User: The target is a DUF2158 domain-containing protein from Pseudomonadota.

Target sequence: MNSSNLSTTDNTRPTAAFMRPGDRAKARVTGGVEFRAGDGPMIRIEPDYALELERAEMSMVVSWQEEGHPMNAAVPLVQFEEFVADGRIVIDA

Starting minibinder: PPLTIHQKQFYNLINFIDDVRGELDGGRAPLSEIKSKFNVLEAKFKAFEAEIPKLSEEGKRRVREAYEEAKEKLEELERKIEAAQ

Computed backbone of the complex, before any changes:
Amino acid sequence: MNSSNLSTTDNTRPTAAFMRPGDRAKARVTGGVEFRAGDGPMIRIEPDYALELERAEMSMVVSWQEEGHPMNAAVPLVQFEEFVADGRIVIDA
Amino acid sequence: PPLTIHQKQFYNLINFIDDVRGELDGGRAPLSEIKSKFNVLEAKFKAFEAEIPKLSEEGKRRVREAYEEAKEKLEELERKIEAAQ
Repeated sequence: MNSSNLSTTDNTRPTAAFMRPGDRAKARVTGGVEFRAGDGPMIRIEPDYALELERAEMSMVVSWQEEGHPMNAAVPLVQFEEFVADGRIVIDA
Repeated sequence: PPLTIHQKQFYNLINFIDDVRGELDGGRAPLSEIKSKFNVLEAKFKAFEAEIPKLSEEGKRRVREAYEEAKEKLEELERKIEAAQ
């Protein structure tokens, strides 16, 4: 029982904190996310999109496709980390 | 009303352009990296721009603001990069 209660996913789950600027990773959106940068409209990414990530200095650059159309945005790093902590984005190992 | 897919492309690109400009303004990335990201942004902008003539008249009308804003920001970023060389 003890080994089954010690989830290695908590200790080995990738987070944005281990990505240095320039690092790349893949992720998946598991719960819908919304964010805004600047004065533009709210950007929303629905569940089940595959993301390609590139760590920038203060943001995570995300790329995905909607209905075959490429999408590209930057998510403020603090907010991206909140999405990961909430389980709405899952970074691939 | 919901944004069209093409409006989303340009508004998302604007967000990305602003991020690169912030890195440049803050001196937090080498100029060569900024130039590389600019080339990627310009390529994406050109690809999205090329789809506009294929849209309906309403689609063209709805995307115009996002397109013009993305173009302006991309051109401003280009000028800032040139000034930093």

Expert: All structures and binding changes discussed here are computational predictions, not experimental observations.

User: Binder Asn15 touches target Ala37, Ile43 and Ala74, hydrogen-bonding to the Ala74 backbone. Does Asn15→Thr make a better or worse predicted binder?

Expert: A far better predicted binder, which becomes the template. Thr15 keeps the hydrogen bond and both alanine contacts, while binder Tyr11 gains target Ala37 and Ile43. The compact, branched threonine probably suits this small hydrophobic patch.

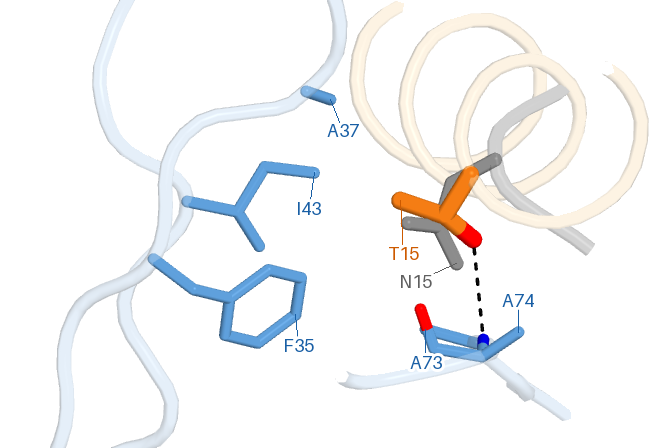
Asn15→Thr near target Ala37, Ile43 and Ala74, with the old side chain gray, the new one orange and target residues blue. In every panel, a dashed line is a polar contact in that particular model; the discussion ignores those that don't recur across predictions.

User: Binder Lys8 forms a salt bridge with target Glu66 and touches Met71; binder Lys73 grazes target Gly38. Is Lys8→Ile + Lys73→Glu predicted to be better?

Expert: No, predicted far worse. No reliable bound arrangement emerges, so new contacts are unknown. Isoleucine cannot form the salt bridge, a plausible cause, though either mutation could contribute.

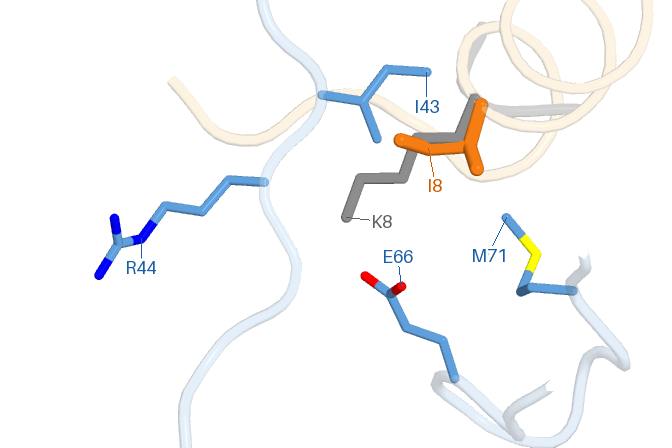
Lys8→Ile, overlaid on the template's pose, near target Glu66 and Met71.

User: If Lys8→Tyr alone replaces that lysine beside target Glu66 and Met71, does predicted binding go down?

Expert: Yes, predicted binding drops sharply, and the binder cannot be placed with confidence. This isolates position 8 and suggests that its positive charge matters opposite target Glu66.

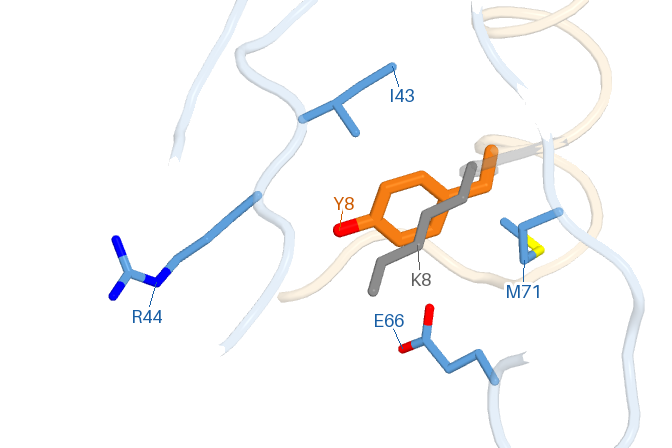
Lys8→Tyr near target Glu66 and Met71.

User: Binder Leu3 touches target Pro41, and binder Glu69 hydrogen-bonds to the backbone of target Asp39, despite their like charges. Is Leu3→Tyr + Glu69→Gln better or worse?

Expert: Neither; predicted binding stays comparable, and the template stands. Tyr3 still meets target Pro41, while Gln69 only brushes target Gly40 and Pro41. Relief from repulsion may offset the lost hydrogen bond.

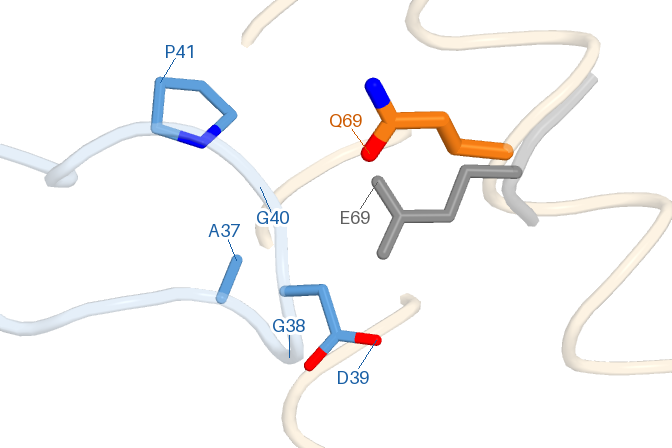
Glu69→Gln near target Asp39, Gly40 and Pro41.

User: Binder Asn12 rests against target Asn72 and Ala73, and binder Lys44 grazes that Asn72. Is Asn12→Gln + Lys44→Leu predicted to be the better binder?

Expert: No, predicted much worse. Gln12 adds target Ile43, Trp64 and Met71 and bonds to the Asn72 backbone, while Leu44 makes no lasting contact. Binder Lys8 and Tyr11 lose some packing, so the longer glutamine may displace its neighbours, but its effect is not isolated.

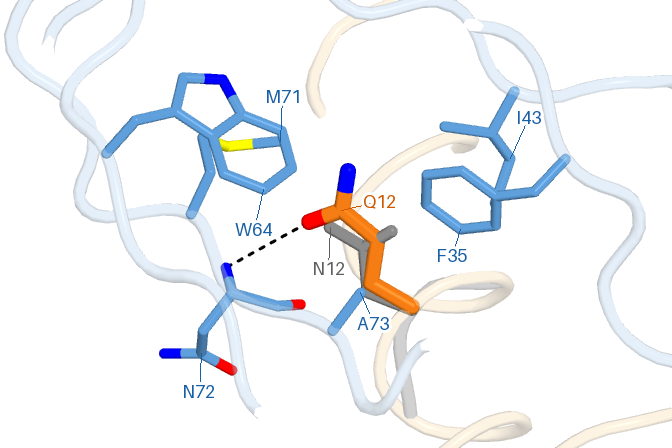
Asn12→Gln near target Ile43, Trp64, Met71 and Asn72.

User: Binder Ile5 touches target Glu66, Glu67 and His69; binder Thr15 sits on target Ala37 and Ala74. If I introduce Ile5→Arg + Thr15→Leu, does binding go down?

Expert: Yes, it is predicted to drop steeply. Arg5 meets target His69 and Met71. Leu15 touches target Phe35 and Ala37 but loses Ala74 and its backbone hydrogen bond. Leucine may be too bulky here, though the arginine could also cost something.

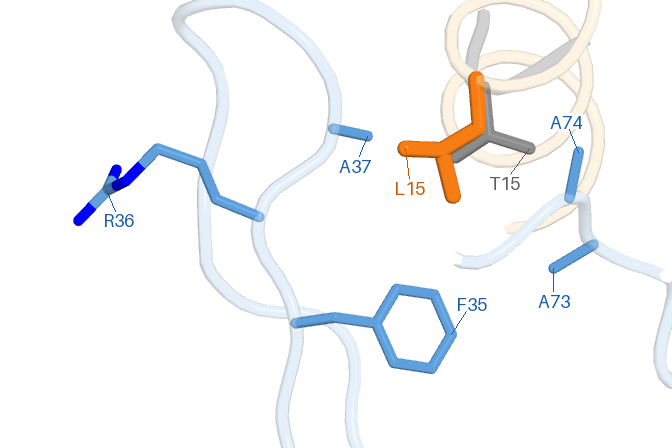
Thr15→Leu near target Phe35, Ala37 and Ala74.

User: Arg64, in the binder's third helix, has no persistent target contact. Does Arg64→Met help or hurt?

Expert: Neither; modelled binding stays comparable, so the template keeps arginine. Met64 also makes no stable contact, and the position probably lies too far from the target to matter.

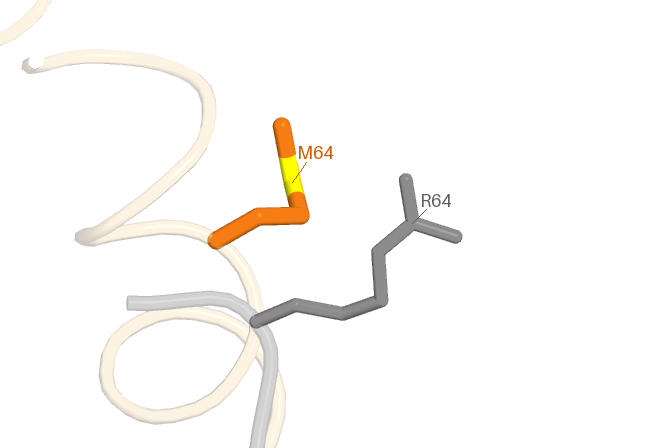
Arg64→Met, with no target residue close enough to draw.

User: Binder Lys8 pairs with target Glu66, and binder Thr15 contacts target Ala37 and Ala74. Is Lys8→Arg + Thr15→Asn predicted to be better?

Expert: No, predicted worse. Arg8 keeps the salt bridge and Asn15 the backbone hydrogen bond, but binder Tyr11 loses target Ala37 and Ile43. Undoing the favorable threonine is probably enough to explain the decline, so arginine need not be harmful.

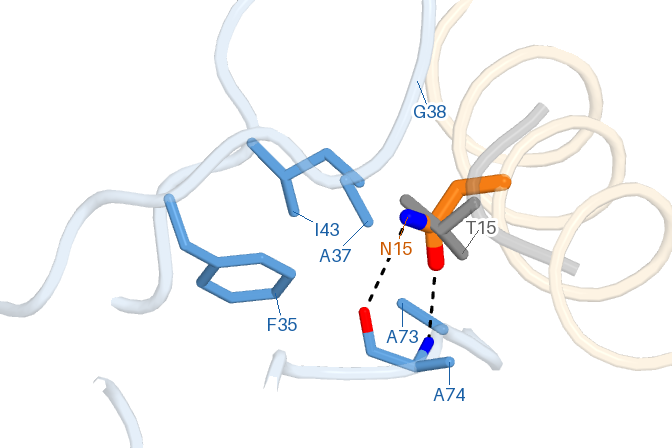
Thr15→Asn near target Ala37, Ile43 and Ala74.

User: Binder Ile5 lies against target Glu66, Glu67 and His69, while Ala29, in a binder loop, has no regular partner. With Ile5→Met + Ala29→Leu, does binding go down?

Expert: No, predicted binding goes up, and this candidate becomes the template. Met5 contacts target His69 and Met71, while Leu29 and binder Glu23 both reach target Glu57. Extending the interface to that target loop may help, although the two mutations are not separated.

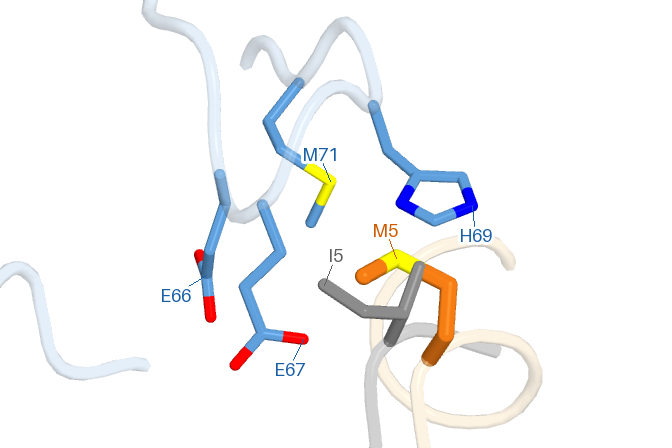
Ile5→Met near target Glu66, Glu67, His69 and Met71.

User: Binder Phe16 covers target Val61, Asn72, Ala73 and Ala74; binder Asp19 hydrogen-bonds to target Ser59 and touches Ala74. Does Phe16→Trp + Asp19→Ile give a better or worse binder?

Expert: A far worse predicted binder, with no dependable model of the complex. Tryptophan may overcrowd the target's strands, and isoleucine's side chain cannot make the hydrogen bond. Either could be responsible.

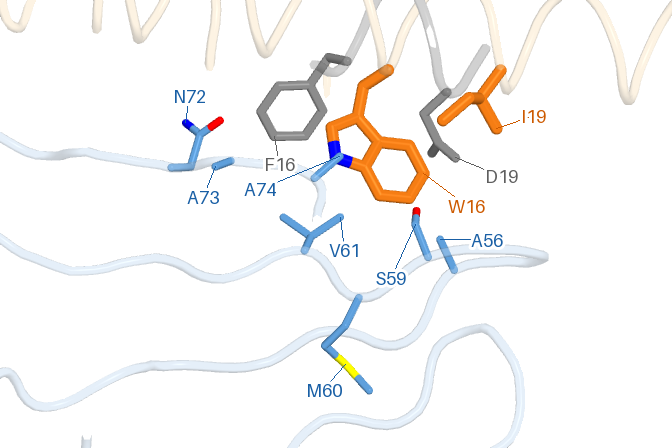
Phe16→Trp + Asp19→Ile near target Ser59, Val61, Asn72 and Ala74.

User: Binder Asn12 now touches target Asn72 and bonds to its backbone, and binder Arg28 forms a salt bridge with target Glu57. Is Asn12→Leu + Arg28→Leu predicted to be better?

Expert: Yes, predicted better, and both mutations enter the template. Leu12 nestles against target Phe35, Ile43, Trp64, Met71 and Asn72, and Leu28 meets target Met58. Burying these largely hydrophobic surfaces seems to outweigh the lost polar interactions, though each mutation's share is unknown.

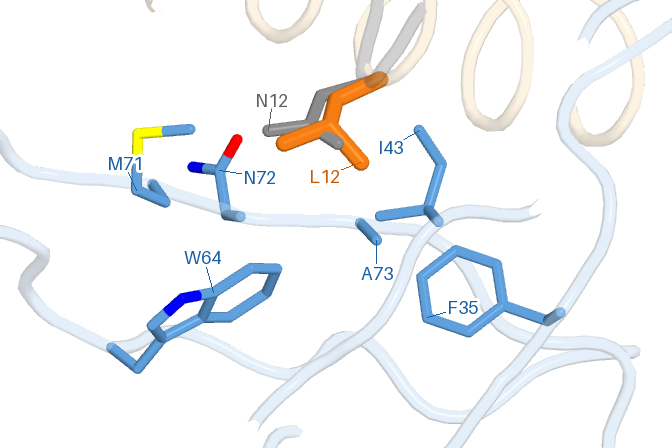
Asn12→Leu near target Phe35, Ile43, Trp64 and Met71.

User: Binder Leu12 fills that hydrophobic patch, and binder Phe16 spans target Val61 and Asn72 through Ala74. If I introduce Leu12→Gln + Phe16→Val, does binding go down?

Expert: Yes, computed binding drops. Gln12 loses target Phe35 and Asn72, and Val16 no longer reaches target Val61 or Ala74. A polar amide in greasy surroundings and a smaller side chain on the strands probably both weaken the packing.

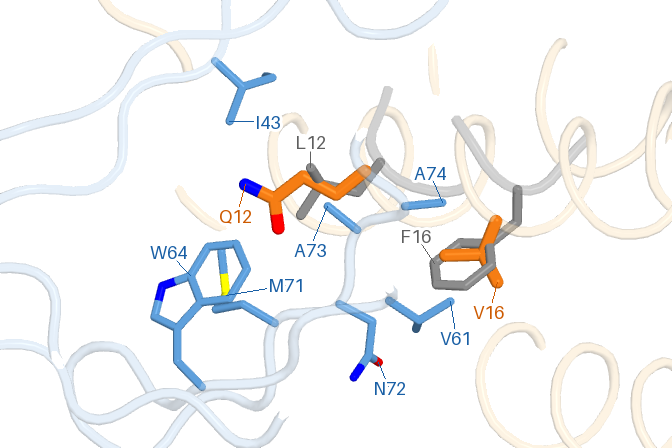
Leu12→Gln + Phe16→Val near target Ile43, Val61, Trp64 and Ala74.

User: Binder Lys73 only skims target Gly38. Is Lys73→Asn better or worse?

Expert: Neither; expected binding stays comparable, and the template is unchanged. Asn73 has no consistent target contact, suggesting that the lysine's glancing touch contributes little.

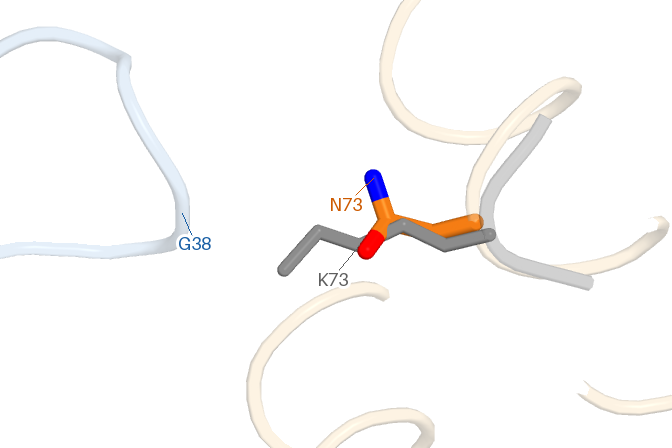
Lys73→Asn near target Gly38.

User: Binder Leu3 leans on target Pro41, and binder Asp18 just reaches target Gly38. Is Leu3→Pro + Asp18→Phe predicted to be the better binder?

Expert: No, predicted far worse. The placement is too uncertain for contacts to explain why. Proline might constrain the binder's opening loop, or phenylalanine might crowd the target loop around Gly38.

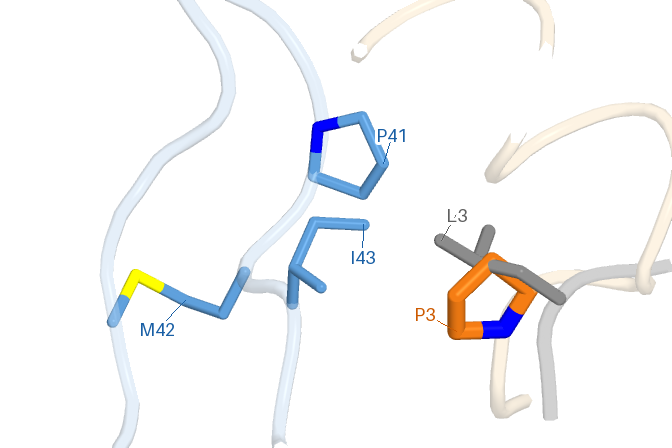
Leu3→Pro near target Pro41, Met42 and Ile43.

User: Binder Met5 touches target His69 and Met71, and binder Glu69 bonds to the backbone of target Asp39. With Met5→Ile + Glu69→Lys, does binding go down?

Expert: No, predicted binding holds steady, and the template stays. Ile5 keeps those contacts and adds target Glu66 and Glu67, while Lys69 hardly reaches target Asp39. Reversing the charge yields no salt bridge, and both positions appear tolerant, unless opposing effects cancel.

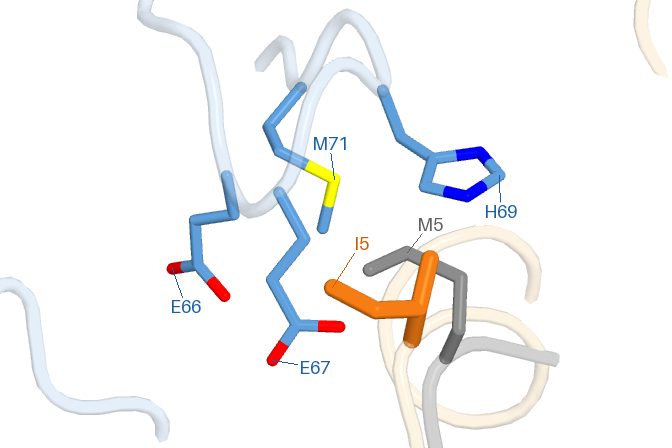
Met5→Ile near target Glu66, Glu67, His69 and Met71.

User: Binder Gly22 grazes target Met58, and binder Glu23 rests on target Glu57. Does Gly22→Ala + Glu23→Trp make a better or worse binder?

Expert: A much worse predicted binder. Ala22 still only grazes target Met58, while Trp23 spreads over target Ala56, Glu57 and Met58, and binder Leu29 loses its contact there. The large ring may displace the binder's loop, though the alanine could contribute too.

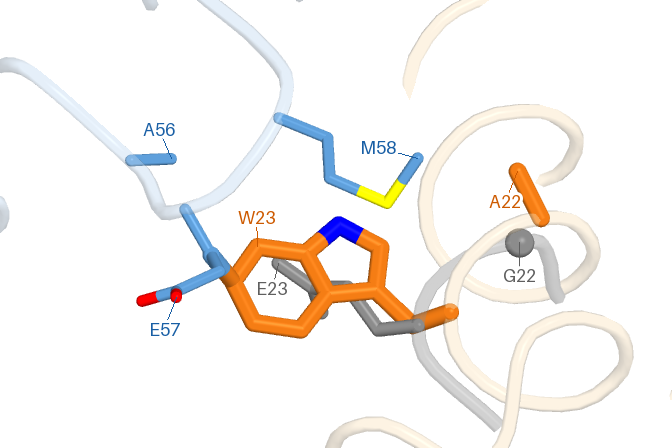
Gly22→Ala + Glu23→Trp near target Ala56, Glu57 and Met58.

User: Binder Leu12 contacts target Phe35, Ile43, Trp64, Met71 and Asn72, and binder Glu69 bonds to the target's Asp39 backbone. Is Leu12→Val + Glu69→His predicted to be better?

Expert: No, predicted worse. Val12 retains target Ile43 and Met71 and adds Ala73, but loses Phe35, Trp64 and Asn72. His69 hydrogen-bonds to target Asp39. Valine is probably too short to reach the aromatic rings, although this candidate does not isolate it.

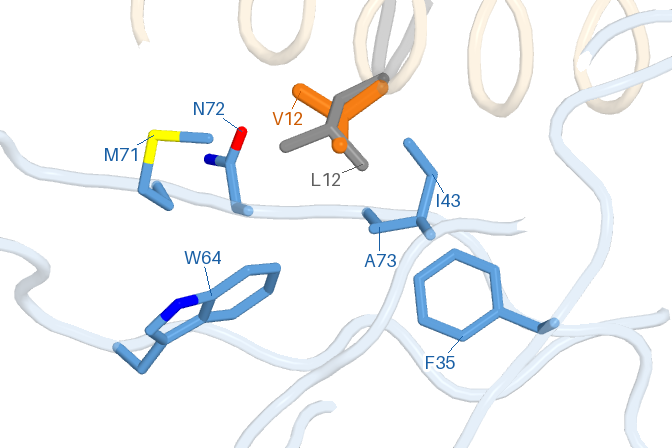
Leu12→Val near target Phe35, Ile43, Trp64 and Met71.

User: Which candidate ranks best overall?

Expert: The template carrying Ile5→Met + Asn12→Leu + Asn15→Thr + Arg28→Leu + Ala29→Leu. It is predicted to bind far better than the start, with a confidently modelled interface.

Final sequence: PPLTMHQKQFYLLITFIDDVRGELDGGLLPLSEIKSKFNVLEAKFKAFEAEIPKLSEEGKRRVREAYEEAKEKLEELERKIEAAQ

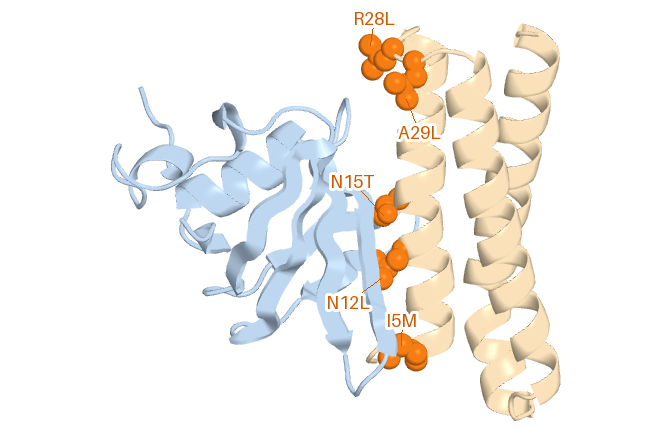
The final complex, with the target pale blue, the binder pale orange and side chains that differ from the start as orange spheres.

User: What does this target want from a binder?

Expert: The predictions favor an interface carried by the binder's first helix, lying against the target's strands. At its center, they favor leucine at binder position 12, reaching target Phe35, Ile43, Trp64 and Met71; compact threonine at 15, against target Ala37 and Ala74; and phenylalanine at 16, over target Val61. Only the threonine's benefit is shown by a single mutation.

Polar anchors flank this center: a positive side chain at binder position 8 for target Glu66, and aspartate at 19 for target Ser59. Leucines at binder positions 28 and 29, meeting target Met58 and Glu57, accompany predicted gains, while binder positions 5, 64, 69 and 73 accept some variation.

The predictions argue against removing the charge at binder position 8 or returning to asparagine at 15. With less certainty, because the mutations come paired, they also disfavor glutamine or valine at 12, leucine at 15, resizing Phe16, isoleucine at 19, proline at 3, and large aromatic rings at 18 or 23.